The target is a PqqD family protein from Holdemanella, possibly a single domain of it.

Target sequence: MKLKDNFITHMSNGEQILVDVSGEFSGLIRNNESAARIVDCLKTETSVSKIVEQLSLEYEASNEELESAVKTVIDKLRSVGAIDE

Starting antibody Fv, with each chain numbered sequentially: VH: QVQLQQSGAELVRPGTSVKISCKASGYTFTKQYMGWVKQRPGHGLEWIGDIYPGDGRTNYNEKFKGKATLTADTSSSTAYMQLSSLTSEDSAVYFCATDDGELGYWGQGTTLTVSS VL: DIQMTQSSSSFSVSLGDRTTITCKASEDVYRLVAWFQQKPGNAPRLLISGGKKLQTGVPSRFSGSGSGKDYTLSITSLQTEDVATYYCQQYFDSPVTFGGGTKLEIK

Here is the predicted structure of the unmutated complex.
Amino acid sequence: MKLKDNFITHMSNGEQILVDVSGEFSGLIRNNESAARIVDCLKTETSVSKIVEQLSLEYEASNEELESAVKTVIDKLRSVGAIDE
Amino acid sequence: QVQLQQSGAELVRPGTSVKISCKASGYTFTKQYMGWVKQRPGHGLEWIGDIYPGDGRTNYNEKFKGKATLTADTSSSTAYMQLSSLTSEDSAVYFCATDDGELGYWGQGTTLTVSS
Amino acid sequence: DIQMTQSSSSFSVSLGDRTTITCKASEDVYRLVAWFQQKPGNAPRLLISGGKKLQTGVPSRFSGSGSGKDYTLSITSLQTEDVATYYCQQYFDSPVTFGGGTKLEIK
């Protein structure tokens, strides 16, 4: 899975802003630091397990907690059509 | 239905501070940014900043840093804006609004009058 | 900061006419533009989001269009209740910024 090419990110006022340049999604996704890190992993082809493995090197959280956070971010992105499966 | 109920009009003296409240209902308060907007006659609309009540993070328009302080009380689903060192230029109507980037649902406005 | 410019501060139009209100961004905002209606004594009301998405409860005579830096709000078959001030807003980049407003009046 990866982020679709028409979804771009930019930093604004310390937050990651995700926008759909195609115009199909008219809203805005605003990510804190940890959600932004997960979205950045999705800029290349990956999986939940690969993202969890990478995050376990960066965060003091259990793999179960990391997996839950990763799935939450991915579910939000899927809800707006941002994931290329 | 989303409702934002703001505190009543304020008449205050220069150099003082005021705290305006915005009580939210009809949505999950901790999962939605709350924005604040200033409107003066003849000056249009100015975005002051916003707060994410879920973690307390804030974003300010540079023009209002040092003037406005945004806070939220998750137990009462109420957002607050404190304005400090008041001058006549702070006399305005202040709105809270849900902030998805676009300002979707608005409070009724709070009129602040700073008078000597 | 991204500046939003509404070149006309007011229009006088006849009932039943079509009118167009324009808004120019200082840089590309990728259709992340909202339009608001405000009547005296009231809060602004969101009409259009994403440059073109009509909000629930807004009459279909309102429409939004544009891309890049140039955006329009169109009102067909103008009604008396459409007399108001109209604001554009960009929400692509912080700080959120508004146009100066366009007041719509009846001839």

All structures and binding effects below are computed, inferred from how well modelled interfaces score rather than from measurement.

## Candidate 1

This candidate has tryptophan in place of heavy-chain Asp100 (CDR-H3), serine in place of light-chain Arg31 (CDR-L1) and glutamine in place of light-chain Asp93 (CDR-L3). Asp100 grazes target Leu28, Arg31 hydrogen-bonds to the backbone of target Val21 and Ser22, and Asp93 to target Ser12. It ranks far worse than the starting design, which remains the parent sequence. No reliable complex emerges, so lost hydrogen bonds cannot be distinguished from added bulk as the cause.

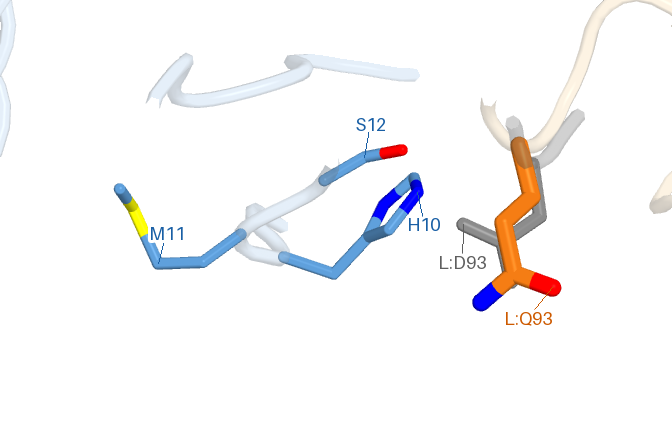
Glutamine in place of light-chain Asp93 near target His10, Met11 and Ser12, with the old side chain gray, the new one orange and target residues blue. Throughout, dashed lines are the polar contacts of just the one model drawn; the text counts only contacts that most of the models share.

## Candidate 2

The mutations are isoleucine in place of heavy-chain Thr58 (CDR-H2) and, in CDR-L1, isoleucine in place of light-chain Val29 and valine in place of light-chain Leu32. Only Leu32 steadily touches the target, at Val19. The combination is predicted to be neutral and is not retained. Val32 still meets Val19, and light-chain Tyr30 gains contact with target Ile8. A smaller aliphatic side chain appears sufficient at position 32.

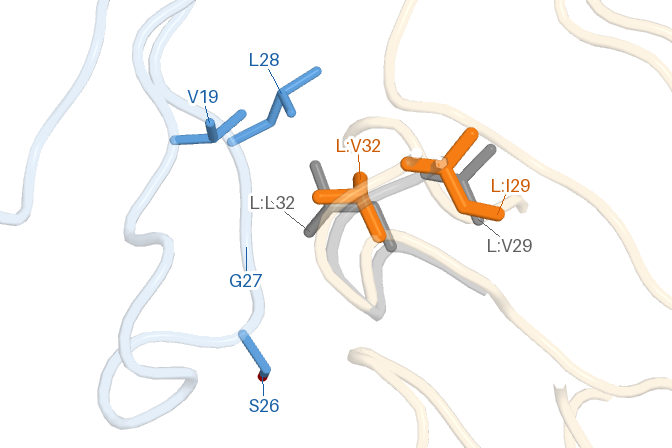
Valine in place of light-chain Leu32 and isoleucine in place of Val29, with target Val19, Ser26, Gly27 and Leu28.

## Candidate 3

Asparagine is tested in place of light-chain Lys53 (CDR-L2), which brushes target Ser26. The modelled interaction is essentially unchanged, and the parent sequence stays. Asn53 hydrogen-bonds to Ser26, but such a bond may merely replace one with water.

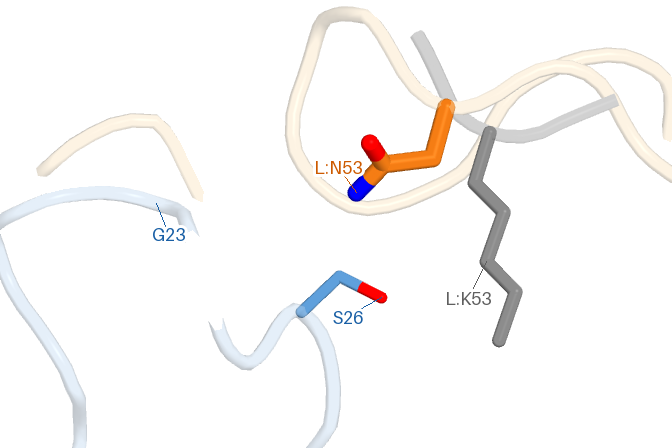
Asparagine in place of light-chain Lys53, with target Gly23 and Ser26.

## Candidate 4

Here aspartate stands in place of heavy-chain Gly101 (CDR-H3), histidine in place of light-chain Lys53 and leucine in place of light-chain Phe92 (CDR-L3). Gly101 and Lys53 lightly touch target Leu28 and Ser26, respectively. Phe92 lies against target His10 and Val19 and hydrogen-bonds to His10 through its backbone. The candidate scores far below the parent sequence and is discarded. Its binding mode is unresolved; removing the aromatic ring or putting a charge near Leu28 could each contribute.

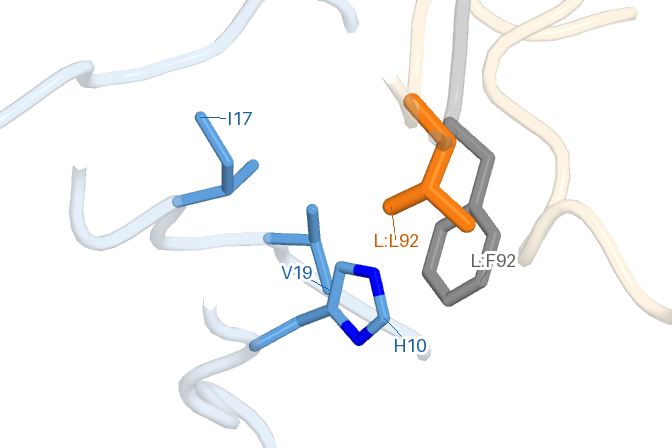
Leucine in place of light-chain Phe92, with target His10, Ile17 and Val19.

## Candidate 5

The sole mutation is lysine in place of light-chain Phe92, the ring contacting target His10 and Val19. It is expected to reduce affinity and is not kept. Lys92 preserves the backbone bond and packing with His10 but loses Val19, while light-chain Tyr30 picks up target Ile8. A flexible, charged side chain probably covers this nonpolar strand surface less well than a ring.

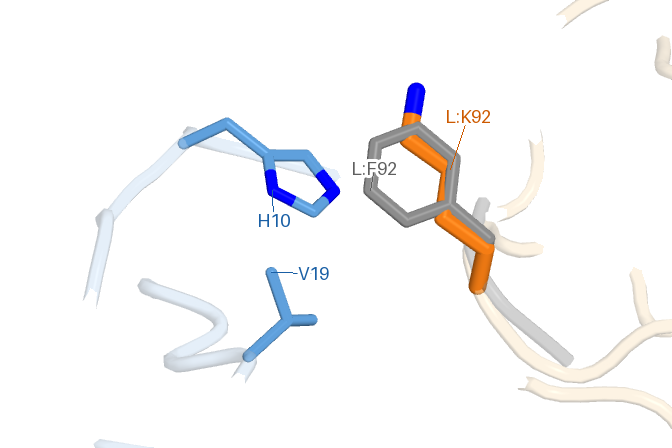
Lysine in place of light-chain Phe92, with target His10 and Val19.

## Candidate 6

This candidate carries lysine in place of heavy-chain Tyr33 (CDR-H1), arginine in place of heavy-chain Asp50 (CDR-H2) and arginine in place of light-chain Ser94 (CDR-L3). Tyr33 hydrogen-bonds to target Glu15 and rests against target Arg30, Asp50 forms a salt bridge with Arg30, and the Ser94 backbone bonds to target Ser12. The set is predicted to be strongly deleterious and is dropped. No dependable pose results, plausibly because the new positive charges repel Arg30.

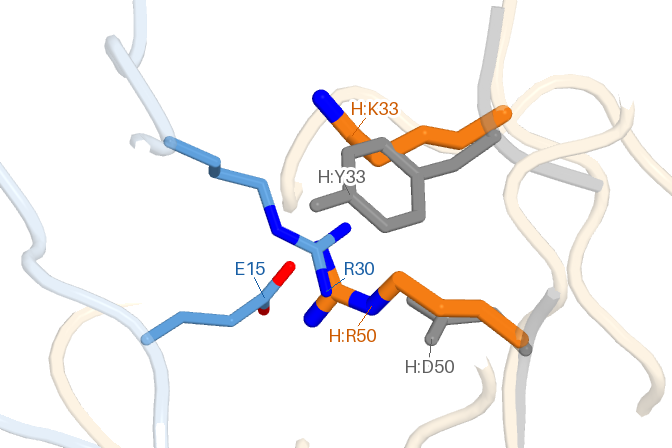
Lysine in place of heavy-chain Tyr33 and arginine in place of Asp50, overlaid on the parent pose with target Glu15 and Arg30.

## Candidate 7

The heavy chain receives glutamate in place of Asp50, valine in place of Asn59 (CDR-H2) and asparagine in place of Gly101. The original residues respectively pair with target Arg30, hydrogen-bond to target Glu15 and graze target Leu28. The modelled interaction gets weaker, so the parent sequence stands.

Glu50 keeps the salt bridge but approaches the like-charged Glu15. Val59 meets target Asn13, and Asn101 meets Leu28. Light-chain Asp93 and Ser94 gain hydrogen bonds, while light-chain Tyr91 and Phe92 lose theirs to target Ser26 and His10. Repulsion from the longer acid and this rearrangement may both be costly.

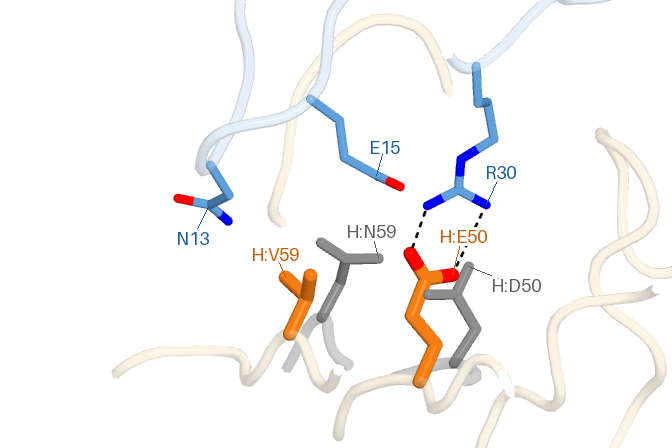
Valine in place of heavy-chain Asn59 and glutamate in place of Asp50, with target Asn13, Glu15 and Arg30.

## Candidate 8

Proline is introduced in place of heavy-chain Asn59, a hydrogen-bond partner of target Glu15. The candidate ranks better and becomes the parent sequence. Pro59 trades that bond for packing against target Asn13, which also gains hydrogen bonds from the heavy-chain Tyr60 backbone and light-chain Ser94. The rigid ring may shape the local backbone to receive this target loop.

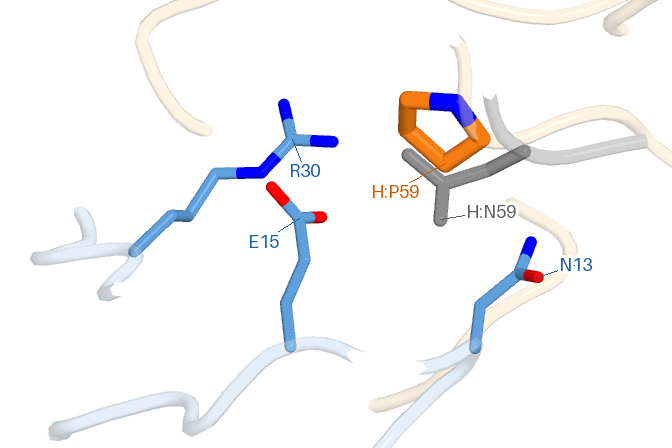
Proline in place of heavy-chain Asn59, with target Asn13, Glu15 and Arg30.

## Candidate 9

Alanine in place of heavy-chain Asp99 (CDR-H3) accompanies phenylalanine in place of light-chain Leu32 and leucine in place of light-chain Asp93. The old residues provide, in order, a salt bridge to target Arg30, packing on target Val19 and a hydrogen bond to target Ser12. The candidate ranks much worse and is set aside. Without a credible pose, lost polar contacts and crowding near Val19 both remain possible explanations.

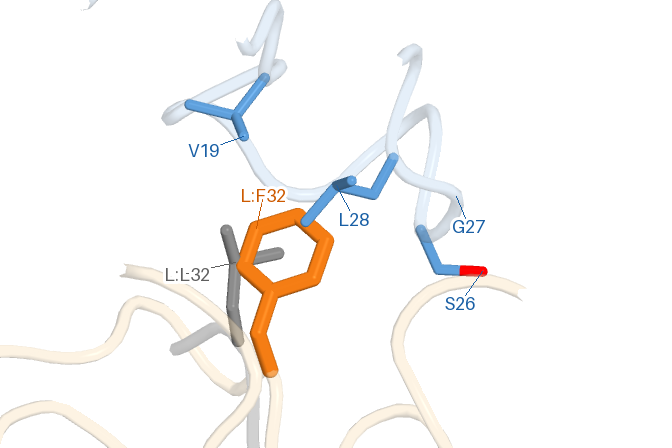
Phenylalanine in place of light-chain Leu32, with target Val19, Ser26, Gly27 and Leu28.

## Candidate 10

The heavy chain has valine in place of Tyr33, serine in place of Asp55 (CDR-H2) and threonine in place of Pro59. Tyr33 engages target Glu15 and Arg30, Asp55 skims target Asn32, and Pro59 lies against target Asn13. These mutations are expected to reduce affinity sharply, and none is kept. The placement is uncertain. Valine lacks tyrosine's reach and hydroxyl, though the loss of proline may also matter.

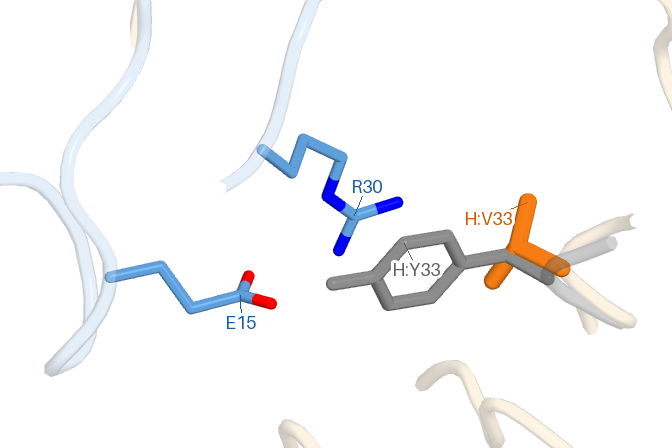
Valine in place of heavy-chain Tyr33, overlaid on the parent pose with target Glu15 and Arg30.

## Candidate 11

This candidate combines isoleucine in place of heavy-chain Thr58, aspartate in place of heavy-chain Glu102 (CDR-H3) and phenylalanine in place of light-chain Val96 (CDR-L3). Glu102 marginally touches target Ser26 and Gly27; the others make no persistent contact. The modelled interaction gets stronger, and all three enter the parent sequence. Phe96 reaches target Ile17 and Arg30, whereas Ile58 and Asp102 have no stable partner. The larger ring plausibly fills a gap over the target's strands, although its effect is not isolated.

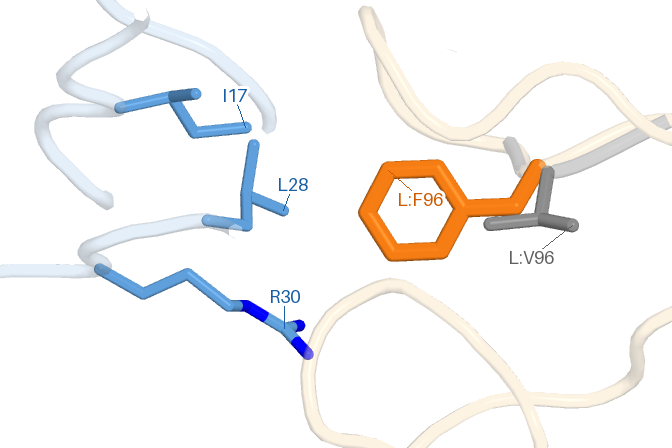
Phenylalanine in place of light-chain Val96, with target Ile17, Leu28 and Arg30.

## Candidate 12

Tyrosine is tested in place of heavy-chain Gly101, which only grazes target Leu28. The candidate scores level with the parent sequence and is not adopted. Tyr101 lies against target Phe25 and Gly27, so there appears to be room for a ring, but the added contact brings no predicted benefit.

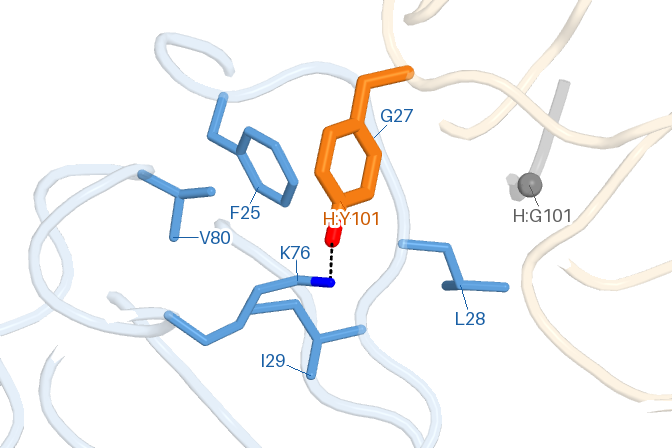
Tyrosine in place of heavy-chain Gly101, with the old binder overlaid on the new pose near target Phe25, Gly27 and Leu28.

## Candidate 13

Tyrosine in place of heavy-chain Gly101 is joined by proline in place of heavy-chain Leu103 (CDR-H3) and isoleucine in place of light-chain Leu32. Gly101 skims target Leu28, Leu103 has no lasting contact, and Leu32 touches target Val19. The combination is predicted to be beneficial and becomes the parent sequence.

Tyr101 now rests on Leu28, Ile32 retains Val19, and Pro103 makes no steady contact. The backbones of heavy-chain Asp99 and Asp100 gain hydrogen bonds to target Arg30 and the Leu28 backbone, respectively. Light-chain Ser49 bonds to target Ser26, while light-chain Phe96 leaves Arg30. Since tyrosine alone is neutral, the gain appears to need one or both accompanying mutations, perhaps through proline reshaping CDR-H3.

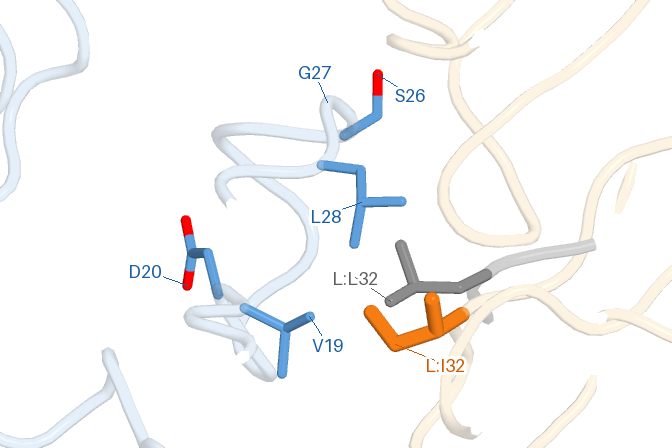
Isoleucine in place of light-chain Leu32, with target Val19, Asp20, Ser26, Gly27 and Leu28.

## Candidate 14

The mutations are leucine in place of heavy-chain Tyr33 and arginine in place of both light-chain Ser49 (framework) and Phe92. Tyr33 contacts target Glu15 and Arg30, Ser49 bonds to target Ser26, and Phe92 covers target His10 and Val19. The modelled interaction gets much weaker, and the parent sequence is retained.

The pose shifts, leaving Leu33 and Arg92 with glancing contacts and Arg49 with no steady one. Heavy-chain Tyr52 and Arg57 gain hydrogen bonds, but the recently acquired CDR-H3 backbone bonds disappear. Losing both aromatic rings probably loosens the fit.

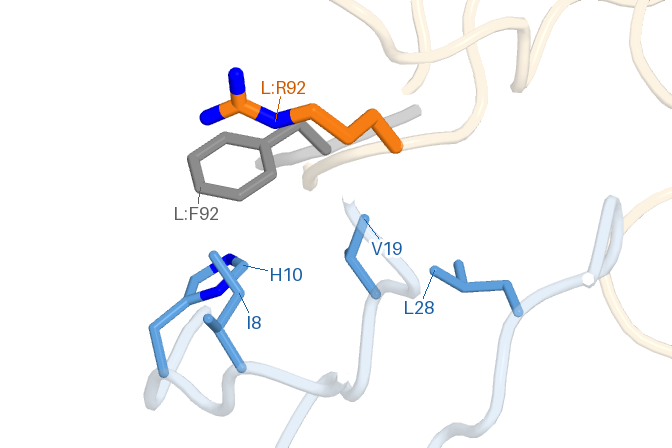
Arginine in place of light-chain Phe92, with target Ile8, His10, Val19 and Leu28.

## Candidate 15

Asparagine in place of heavy-chain Tyr33 comes with phenylalanine in place of light-chain Ile32 and leucine in place of light-chain Phe96. Tyr33 touches target Glu15 and Arg30, Ile32 touches target Val19, and Phe96 touches target Ile17 and Leu28. Scoring far below the parent sequence, this candidate is rejected. No trustworthy complex is obtained; smaller side chains at 33 and 96 could leave gaps, while Phe32 could crowd its site.

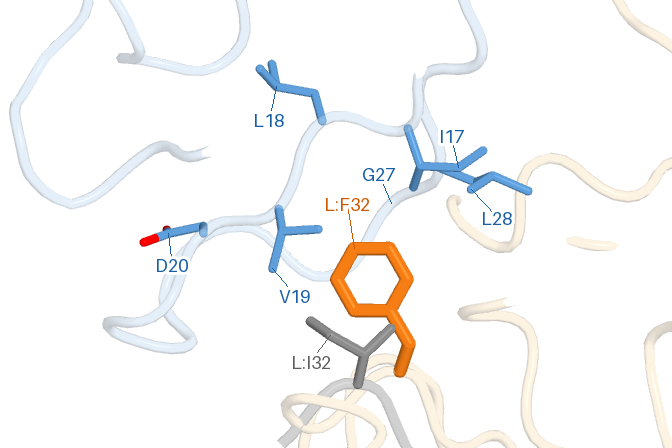
Phenylalanine in place of light-chain Ile32, with target Ile17, Val19, Gly27 and Leu28.

## Candidate 16

The heavy chain takes glycine in place of Asp50, tyrosine in place of Pro59 and arginine in place of Tyr101. Asp50 pairs with target Arg30, Pro59 contacts target Asn13 and Glu15, and Tyr101 contacts target Leu28. The set is predicted to be highly deleterious and is not carried forward. Tyr59 keeps proline's partners, but Gly50 and Arg101 make no steady contact, and heavy-chain Asp99 loses its backbone bond to Arg30. Removing the salt bridge and the Leu28 packing likely contributes.

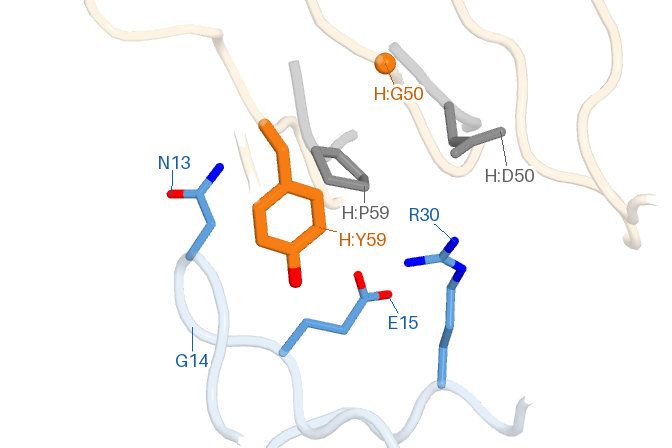
Tyrosine in place of heavy-chain Pro59 and glycine in place of Asp50, with target Asn13, Glu15 and Arg30.

## Final design and interface requirements

Candidate 13 is the best design, ranking far better than the start with a confidently predicted interface. It carries heavy-chain Ile58, Pro59, Tyr101, Asp102 and Pro103, and light-chain Ile32 and Phe96.

Final sequence: VH: QVQLQQSGAELVRPGTSVKISCKASGYTFTKQYMGWVKQRPGHGLEWIGDIYPGDGRIPYNEKFKGKATLTADTSSSTAYMQLSSLTSEDSAVYFCATDDYDPGYWGQGTTLTVSS VL: DIQMTQSSSSFSVSLGDRTTITCKASEDVYRIVAWFQQKPGNAPRLLISGGKKLQTGVPSRFSGSGSGKDYTLSITSLQTEDVATYYCQQYFDSPFTFGGGTKLEIK

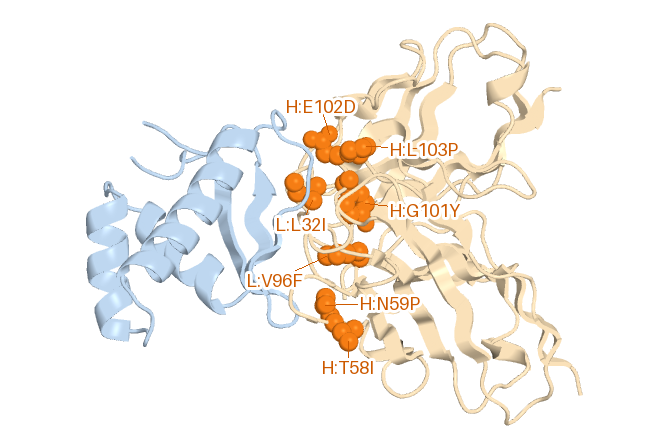
The final complex, with the target pale blue, the binder pale orange and side chains that differ from the start as orange spheres.

The predictions favor complementary charges at target Glu15 and Arg30: heavy-chain Arg57 for the former, the short acid Asp50 for the latter, and Tyr33 spanning both. Over the nonpolar surface of target Ile17, Val19 and Leu28, they favor aromatic rings at light-chain 92 and 96 and an aliphatic residue at light-chain 32. Heavy-chain Tyr101 joins this patch, with a predicted benefit only alongside Pro103 and light-chain Ile32.

At the target's Asn13 loop, heavy-chain Pro59 is favored. Hydrogen bonds from light-chain residues 92 to 94 to target His10, Ser12 and Asn13, and from the CDR-H3 backbone to target Leu28 and Arg30, also appear worth preserving.

The clearest single change to avoid is lysine at light-chain 92. Replacing heavy-chain Tyr33 or Asp50, or placing phenylalanine at light-chain 32, is also disfavored, though only on evidence from combined mutations. An added hydrogen bond or packing contact does not by itself ensure stronger predicted binding.